Minibinder design against a globin from Actinomycetes

Target globin sequence: MTEPAAPTVDPAPAPPDGAESLYEHVGGTDGLRRLVAAWYPTVLTDPLLQPLFGAGHPAHVEHLTAFLAEVFGGPTRYTDELGGFPALLAPHAGKAIREDQRRRFVDLFLAAADTAGLPDDARTRDALRAYLEFGTEVAVQNSHATDAAGLHPCQEVPRWEA

Starting binder sequence: QRASARQFIRFFAESYRYYRRRAREVRRRLRRDGGDPEARRELAALQAQLRRIRPLLRRYRRRLR

Here is the predicted structure of the unmutated complex.
């Protein structure tokens, strides 16, 4: 990763060892799909989180997979085809997410990493936890927006490389 | 962990600066038309965002010490 450009808070430094991205390390899109697919049913049935997700939506697994792939250094499909970071943020407006809901989300996602068989090395698990903590704080922030002006103005999917 | 904390701080510091700038703009509108209910609601929401971000930044900045 290069030094920062002017307008955005860019992601962290280049991947460890300079060769393999975090995306590649976790098995690429297939690995991330297993993670999201293992996770998604758990929030739809969790009494604390179900009110935020309702009955779910058929596209959620595919769209969140594409988003995480981009975050970890993979293809830029979410930005190019699925509306980019603003499309991720907009559905959070008005949800008023609580801290106990945020923590439960992180816990369920980390448990799903075990179910999905993601690598259990420190690089993988520390990066996933760090991104989940960051991403859920962003979601909480935007969940208290009452309209578009209250949403974070960031135009780019944040990149998260360990 | 320090690299993650720095990314978090950079992101939310940018958010903080954005919301503060927007709040100044909305306050200017309210000085012109103090009865504008949309502007009042917008200002309250922006102020609430600032209140949420400040302790997050403080918390993560302490981790870098």
């Amino acid at each position: 990763m290069t030094e920062p450009a002017a307008p955005t808070v860019d992601p962290a430094p280049a991947p460890p060892d300079g060769a393999e991205s975090l995306y590649e390390h976790v098995g690429g899109t297939d690995g991330l799909r297993r993670l999201v697919a293992a996770w998604y049913p758990t929030v739809l049935t969790d009494p604390l989180l179900q009110p935020l997700f309702g009955a779910g939506h058929p596209a959620h697994v595919e769209h969140l997979t594409a988003f995480l792939a981009e975050v970890f250094g993979g293809p830029t499909r979410y930005t190019d085809e699925l509306g980019g970071f603003p499309a991720l943020l907009a559905p959070h407006a008005g949800k008023a997410i609580r801290e106990d809901q945020r923590r439960r989300f992180v816990d369920l996602f980390l448990a799903a990493a075990d179910t999905a068989g993601l690598p259990d090395d420190a690089r993988t698990r520390d990066a996933l936890r760090a991104y989940l903590e960051f991403g859920t704080e962003v979601a909480v922030q935007n969940s208290h927006a009452t309209d578009a002006a209250g949403l974070h103005p960031c135009q780019e999917v944040p990149r998260w490389e360990a | 962990q320090r690299a993650s904390a720095r990314q978090f701080i950079r992101f939310f510091a940018e958010s903080y600066r954005y919301y503060r700038r927007r709040a100044r703009e909305v306050r200017r509108r309210l000085r012109r038309d103090g009865g504008d209910p949309e502007a009042r609601r917008e200002l309250a929401a922006l102020q609430a965002q600032l209140r949420r971000i400040r302790p997050l930044l403080r918390r993560y900045r302490r981790r870098l010490r």

All structures and effects on binding described here were predicted by computer, and none was measured.

1. F11M replaced the binder's Phe11, a first-helix residue that lay against the target's Phe85, Phe134, Val138, His152 and Cys154. With this change, the binder likely ranked below the parent sequence, which was kept. The variant could not be placed reliably on the target, but a flexible methionine probably filled this largely hydrophobic pocket less well than a flat ring.

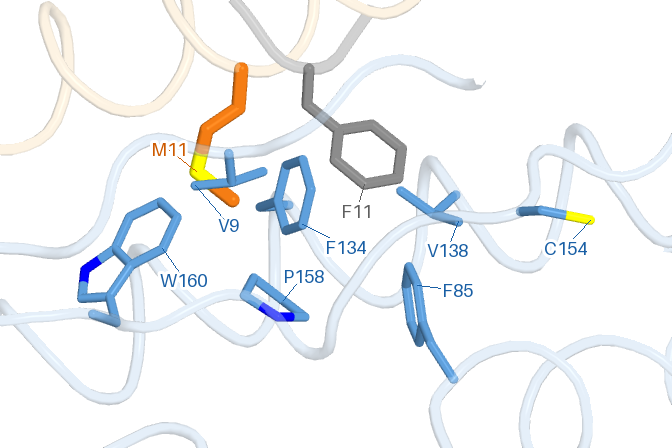
F11M near the target's Phe85, Phe134 and Val138, with the old side chain in gray, the new one in orange and target residues in blue. Only one of the repeated predictions is pictured each time, with dashes for its possible hydrogen bonds; some don't hold up in repeat predictions, and the text doesn't count them.

2. F11N put a small amide in place of the same pocket-filling ring. After this change, the predicted affinity was far lower, and Phe11 stayed. No dependable binding mode emerged. Asparagine presumably supplied too little nonpolar surface, and its amide would be costly to withdraw from water.

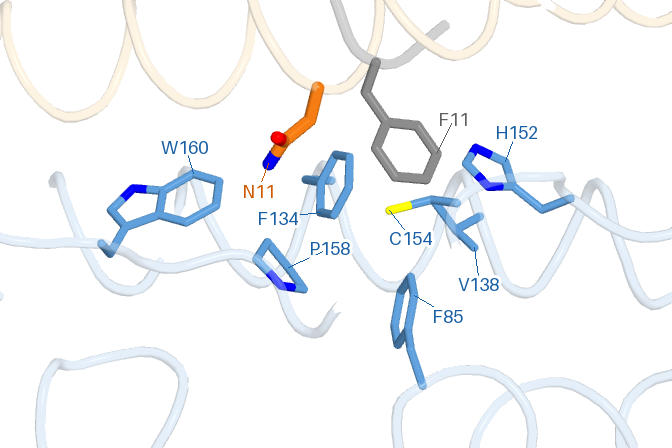
F11N beside the target's Phe85, Phe134, Val138 and His152.

3. E42A removed a negative charge from the binder's second helix, where Glu42 had no lasting contact with the target. Against the parent sequence, the variant roughly tied on predicted affinity and was not adopted. Ala42 found no regular partner either, suggesting that this position contributed little.

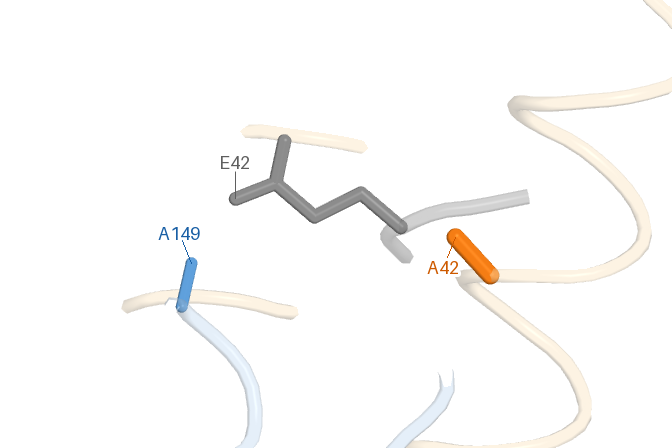
E42A with the target's Ala149.

4. Y19M changed the binder's Tyr19, on the first helix, which rested on the target's Gln141 and hydrogen-bonded to the backbone of its Gly150. With Y19M, the binder likely ranked below the parent sequence, so tyrosine was retained. The modelled complex was too uncertain to read. Losing both the ring and its hydrogen-bonding hydroxyl was a plausible cause.

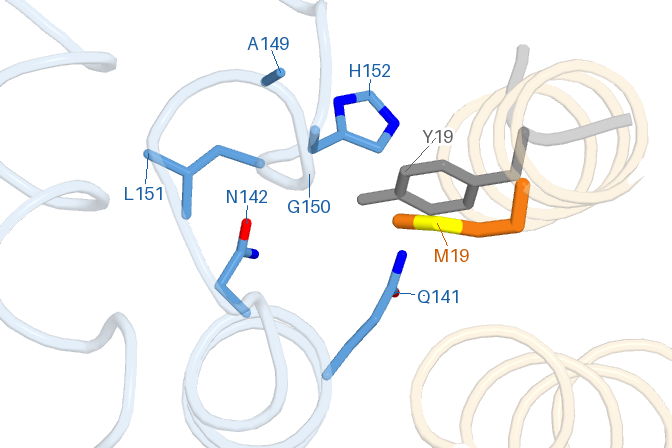
Y19M among the target's Gln141, Gly150 and His152.

5. E14L made a first-helix position hydrophobic where the binder's Glu14 only grazed the target's His152. Afterward, the computed affinity was about the same, and the change was set aside. Leu14 likewise just brushed His152, while the binder's Phe11 picked up the target's Pro158. The leucine probably buried too little surface to matter.

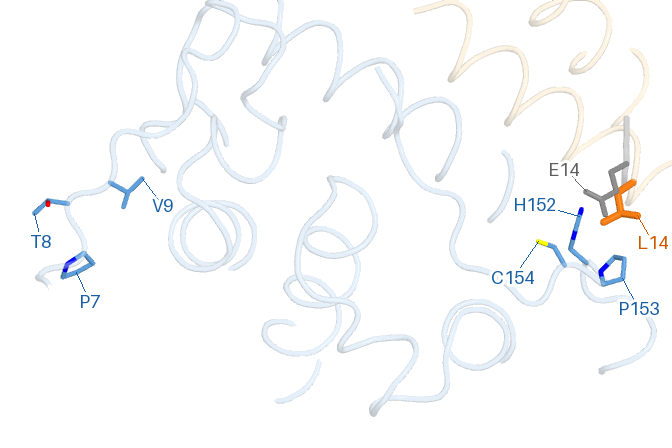
E14L near the target's His152, Pro153 and Cys154.

6. F12S shortened the binder's Phe12, which reached from the first helix to the target's Phe134, Glu137, Val138 and Gln141. Against the parent sequence, the variant lost heavily on predicted affinity and was dropped. It had no well-defined placement. Serine was probably much too small to cover this face of the target helix.

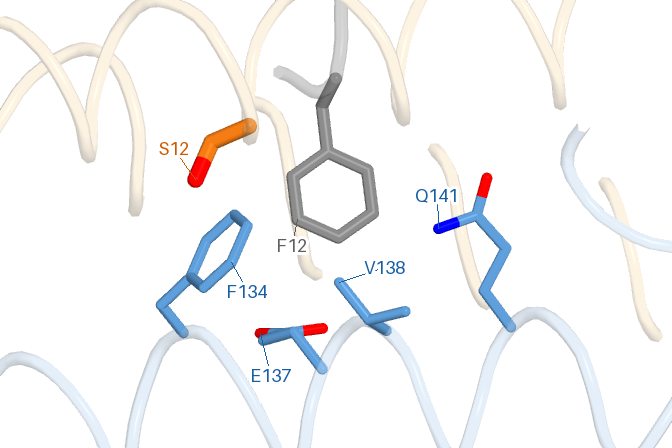
F12S facing the target's Phe134, Glu137, Val138 and Gln141.

7. F12Y kept the ring that covered that same patch and added a hydroxyl. With F12Y, the binder likely ranked below the parent sequence, and Phe12 remained. No trustworthy structure was available to explain this, though the polar tip may have been buried without a hydrogen-bond partner.

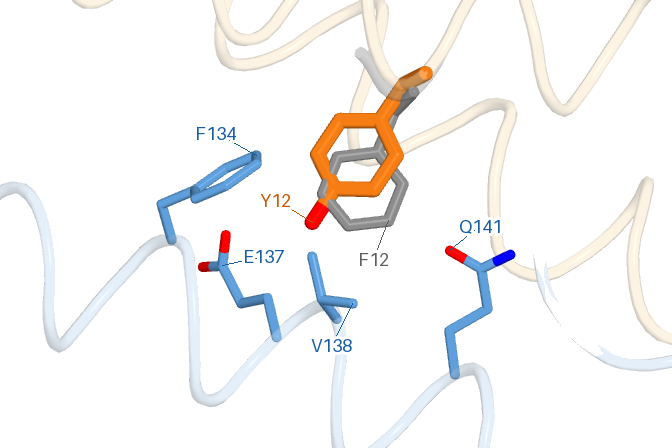
F12Y with the target's Phe134, Glu137, Val138 and Gln141.

8. L56F enlarged the binder's Leu56, a second-helix residue leaning on the target's Glu137. After the change, the expected affinity was far lower, so leucine was kept. The variant's position on the target was unresolved. A rigid ring may have crowded a spot where the helices needed to approach closely.

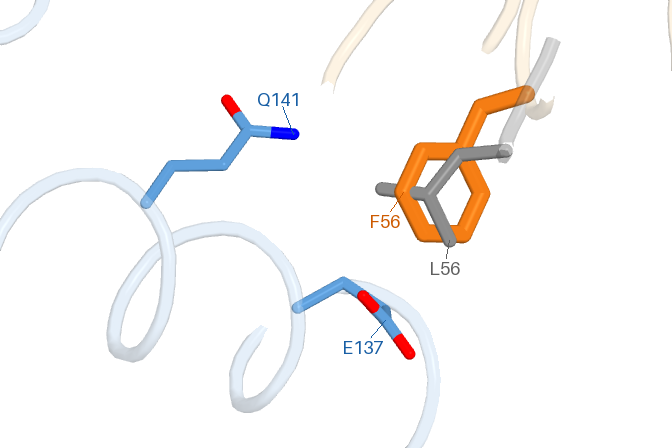
L56F beside the target's Glu137 and Gln141.

9. F12M substituted a flexible, nonpolar chain for the binder ring lying on the target's Phe134, Glu137, Val138 and Gln141. Against the parent sequence, this variant lost by a wide margin on computed affinity and was discarded. Its contacts could not be assigned with confidence. Hydrophobicity alone seemed insufficient here, pointing to a need for a broad aromatic face.

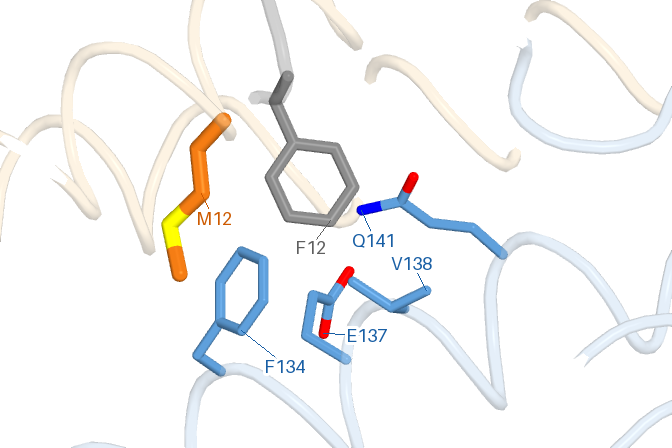
F12M alongside the target's Phe134, Glu137, Val138 and Gln141.

10. I53S placed a small polar residue on the binder's second helix, where Ile53 had pressed against the target's Gln141. With I53S, the binder likely ranked far above the parent sequence, and the change was carried forward. Ser53 hydrogen-bonded to Gln141. Elsewhere, the binder's Gln7, Phe8 and Phe11 gained contacts with the target's Glu161, Tyr131 and Pro158, respectively, while its Phe12 left the target's Glu137. A compact hydroxyl probably suited the glutamine amide better than a branched hydrocarbon did, and may have let the first helix settle closer.

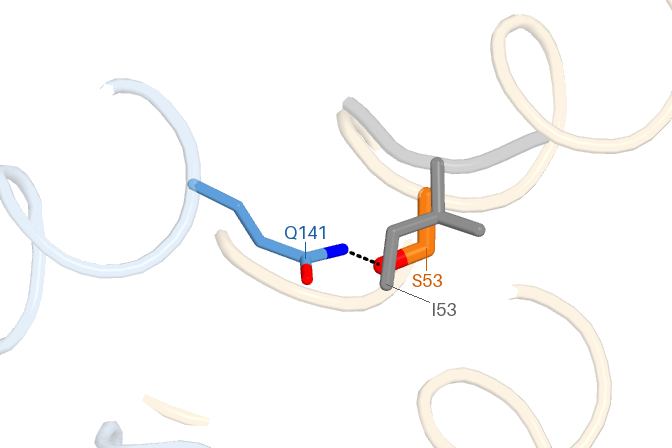
I53S next to the target's Gln141.

11. Q49L replaced the binder's Gln49, a second-helix residue that hydrogen-bonded to the target backbone at Gln141 and Gly150. After Q49L, the predicted affinity was essentially unchanged, and the parent sequence stood. The binder shifted, bringing Leu49 onto the target's Glu137. Its Ala5 gained the target's Trp160, but its Phe8 and Phe11 lost the target's Phe134 and Val138, respectively. Gains and losses apparently cancelled.

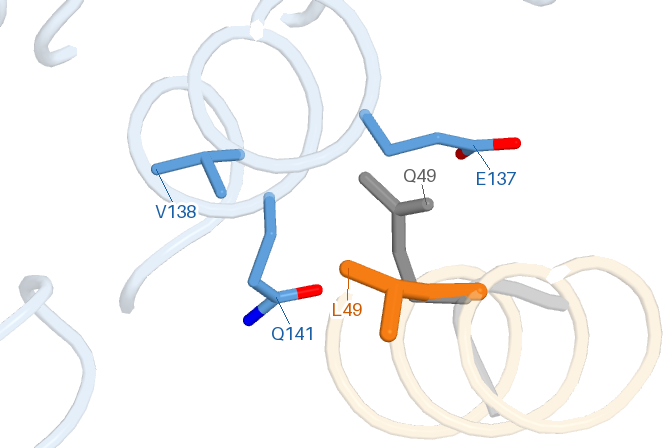
Q49L near the target's Glu137, Val138 and Gln141, with the old binder overlaid on the new pose.

12. A3F added a ring near the start of the first helix, where the binder's Ala3 scarcely reached the target's Glu161. Against the parent sequence, the variant came out about even on modelled affinity and was not taken up. The binder moved, and Phe3 nestled among the target's Leu22, Phe72, Ala127, Tyr131, Arg159 and Trp160. Meanwhile, the binder's Ser4 and Phe8 came off Trp160, and its Tyr19 stopped resting on the target's Gly150. The new packing was probably offset by what it displaced.

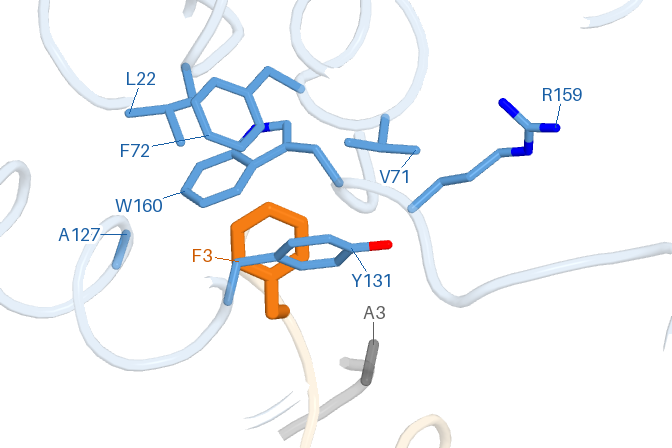
A3F among the target's Leu22, Phe72, Tyr131 and Trp160, with the old binder superimposed on the new pose.

13. F12W widened the ring of the binder's Phe12, which now touched the target's Phe134 and Val138. After this change, the predicted affinity was higher, and I53S+F12W became the parent sequence. Trp12 held those contacts and extended to the target's Glu137. The binder's Tyr60 also engaged Phe134 and Glu137, and its Tyr18 hydrogen-bonded to the target backbone at Ala149, although its Ser15 lost packing against the target's His152. The larger aromatic surface probably covered the target helix more fully.

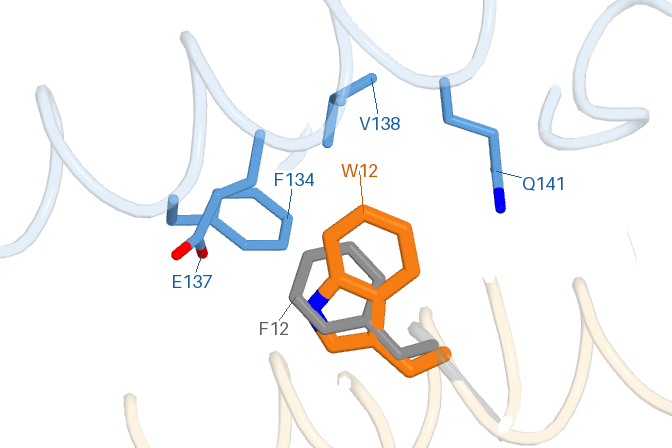
F12W facing the target's Phe134, Glu137, Val138 and Gln141.

14. A3I introduced a branched side chain at the binder's Ala3, which by now sat against the target's Glu161. With A3I, the binder likely ranked below the parent sequence, and alanine stayed. Ile3 made no persistent contact, and the binder's Ser4 and Gln7 lost hydrogen bonds to Glu161, despite new contacts farther along the chain. Isoleucine may have unsettled this end of the helix without the compensating packing that phenylalanine had found.

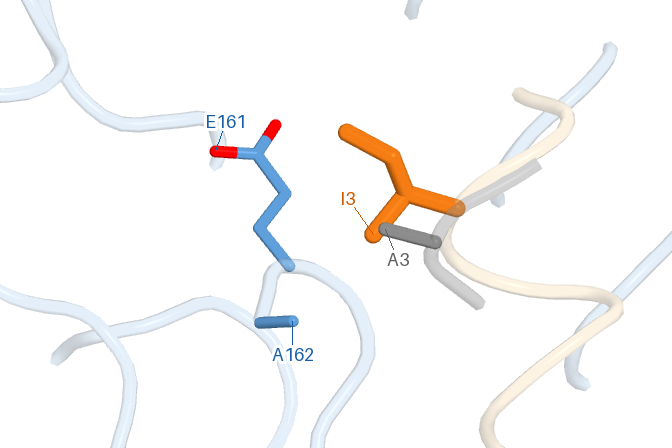
A3I beside the target's Glu161 and Ala162.

15. F11Y added a hydroxyl to the binder's Phe11, then surrounded by the target's Phe85, Phe134, Val138, His152, Cys154 and Pro158. Against the parent sequence, the variant won on predicted affinity, and the change was carried forward. Tyr11 kept all that packing except Pro158 and hydrogen-bonded to the target's Asn142. The binder's Trp12 also reached the target's Gln141, while its Gln49 lost the bond to the target's Gly150. Tyrosine apparently preserved the aromatic fit while satisfying a polar group at the pocket's edge.

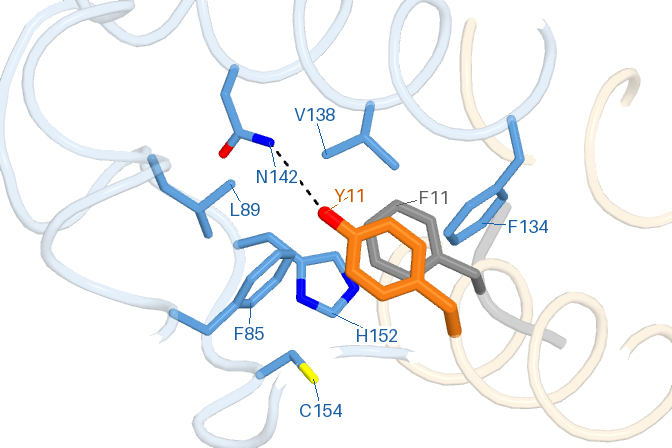
F11Y among the target's Phe85, Phe134, Val138, Asn142 and His152.

16. S53R put a long, charged side chain where the binder's Ser53 hydrogen-bonded to the target's Gln141. After S53R, the computed affinity was far lower, and serine was retained. Arg53 bonded to the target's Asn142 instead, and the binder's Tyr11 and Glu14 lost their hold on the target's His152. Together with the isoleucine comparison, this suggested that bulk at this position disturbed the neighboring interface.

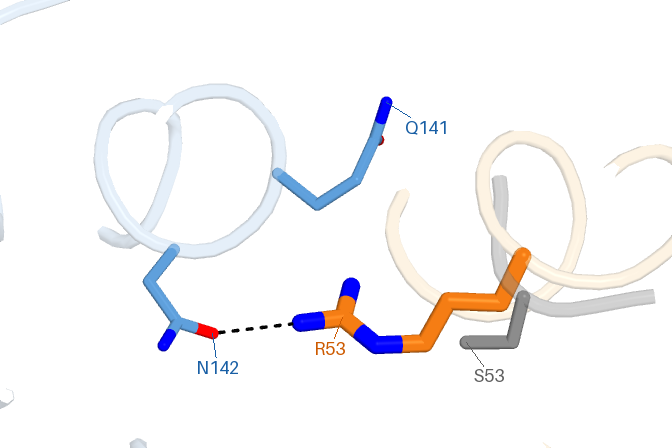
S53R with the target's Gln141 and Asn142.

17. Y11I exchanged the binder's Tyr11, which filled the target pocket and bonded to its Asn142, for a branched aliphatic residue. With Y11I, the binder likely ranked far below the parent sequence, which was kept. Ile11 touched the target's Phe134, Cys154 and Pro158 but missed Phe85, Val138, Asn142 and His152. It was probably too short to span the pocket as a ring did.

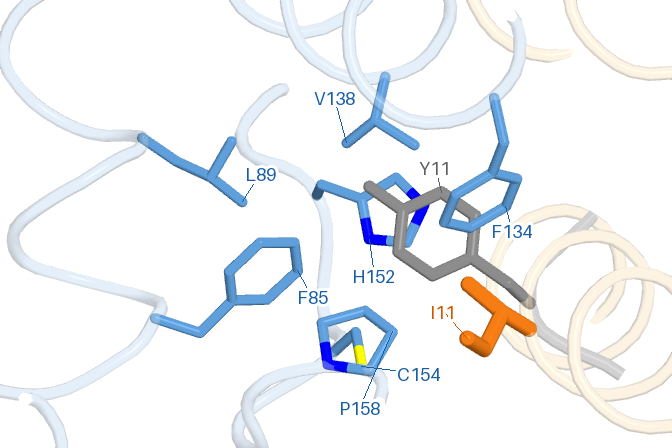
Y11I near the target's Phe85, Phe134, Cys154 and Pro158.

18. Y19K replaced the binder's Tyr19, which lay on the target's Gly150 and hydrogen-bonded to the target backbone there and at His152. After Y19K, the expected affinity was far lower, and the change was rejected. Lys19 merely skimmed the target's Gln141, and the binder's Glu14 parted from the target's His152 and Pro153. As with methionine, a flexible chain seemed unable to hold this loop the way tyrosine did.

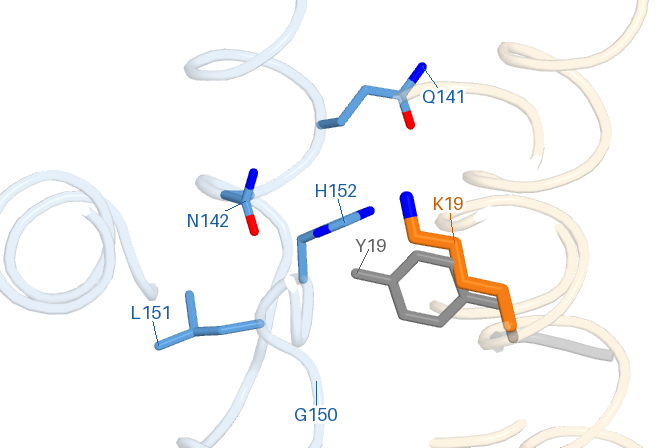
Y19K beside the target's Gln141, Gly150 and His152.

The best design overall was F11Y+F12W+I53S. It was predicted to bind far better than the starting sequence, and its interface was modelled with confidence.

Final binder sequence: QRASARQFIRYWAESYRYYRRRAREVRRRLRRDGGDPEARRELAALQAQLRRSRPLLRRYRRRLR

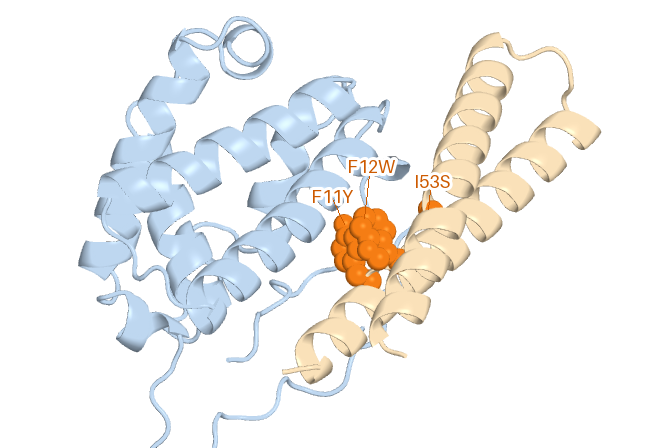
The whole final complex, with the target in pale blue, the binder in pale orange and the side chains of F11Y+F12W+I53S as orange spheres.

The predictions favored an aromatic core on the binder's first helix. Position 11 did best with tyrosine, whose ring sat among the target's Phe85, Phe134 and Val138 and whose hydroxyl could reach its Asn142. Position 12 did best with tryptophan, spread along the target helix from Phe134 to Gln141. Position 19 favored tyrosine, bonded to the backbone of the target's Gly150 and His152. On the second helix, the predictions favored a small, polar serine at position 53, facing the target's Gln141, and leucine over phenylalanine at position 56.

The predictions disfavored nonaromatic residues at binder positions 11, 12 and 19, tyrosine at 12, large side chains at 53 and isoleucine at 3. The changes tried at 14 and 42 made little difference, and Q49L and A3F rearranged contacts without a net gain. Overall, the modelled target preferred broad rings on its hydrophobic surface, hydroxyls where a partner lay within reach, and little bulk on the second helix opposite its Gln141.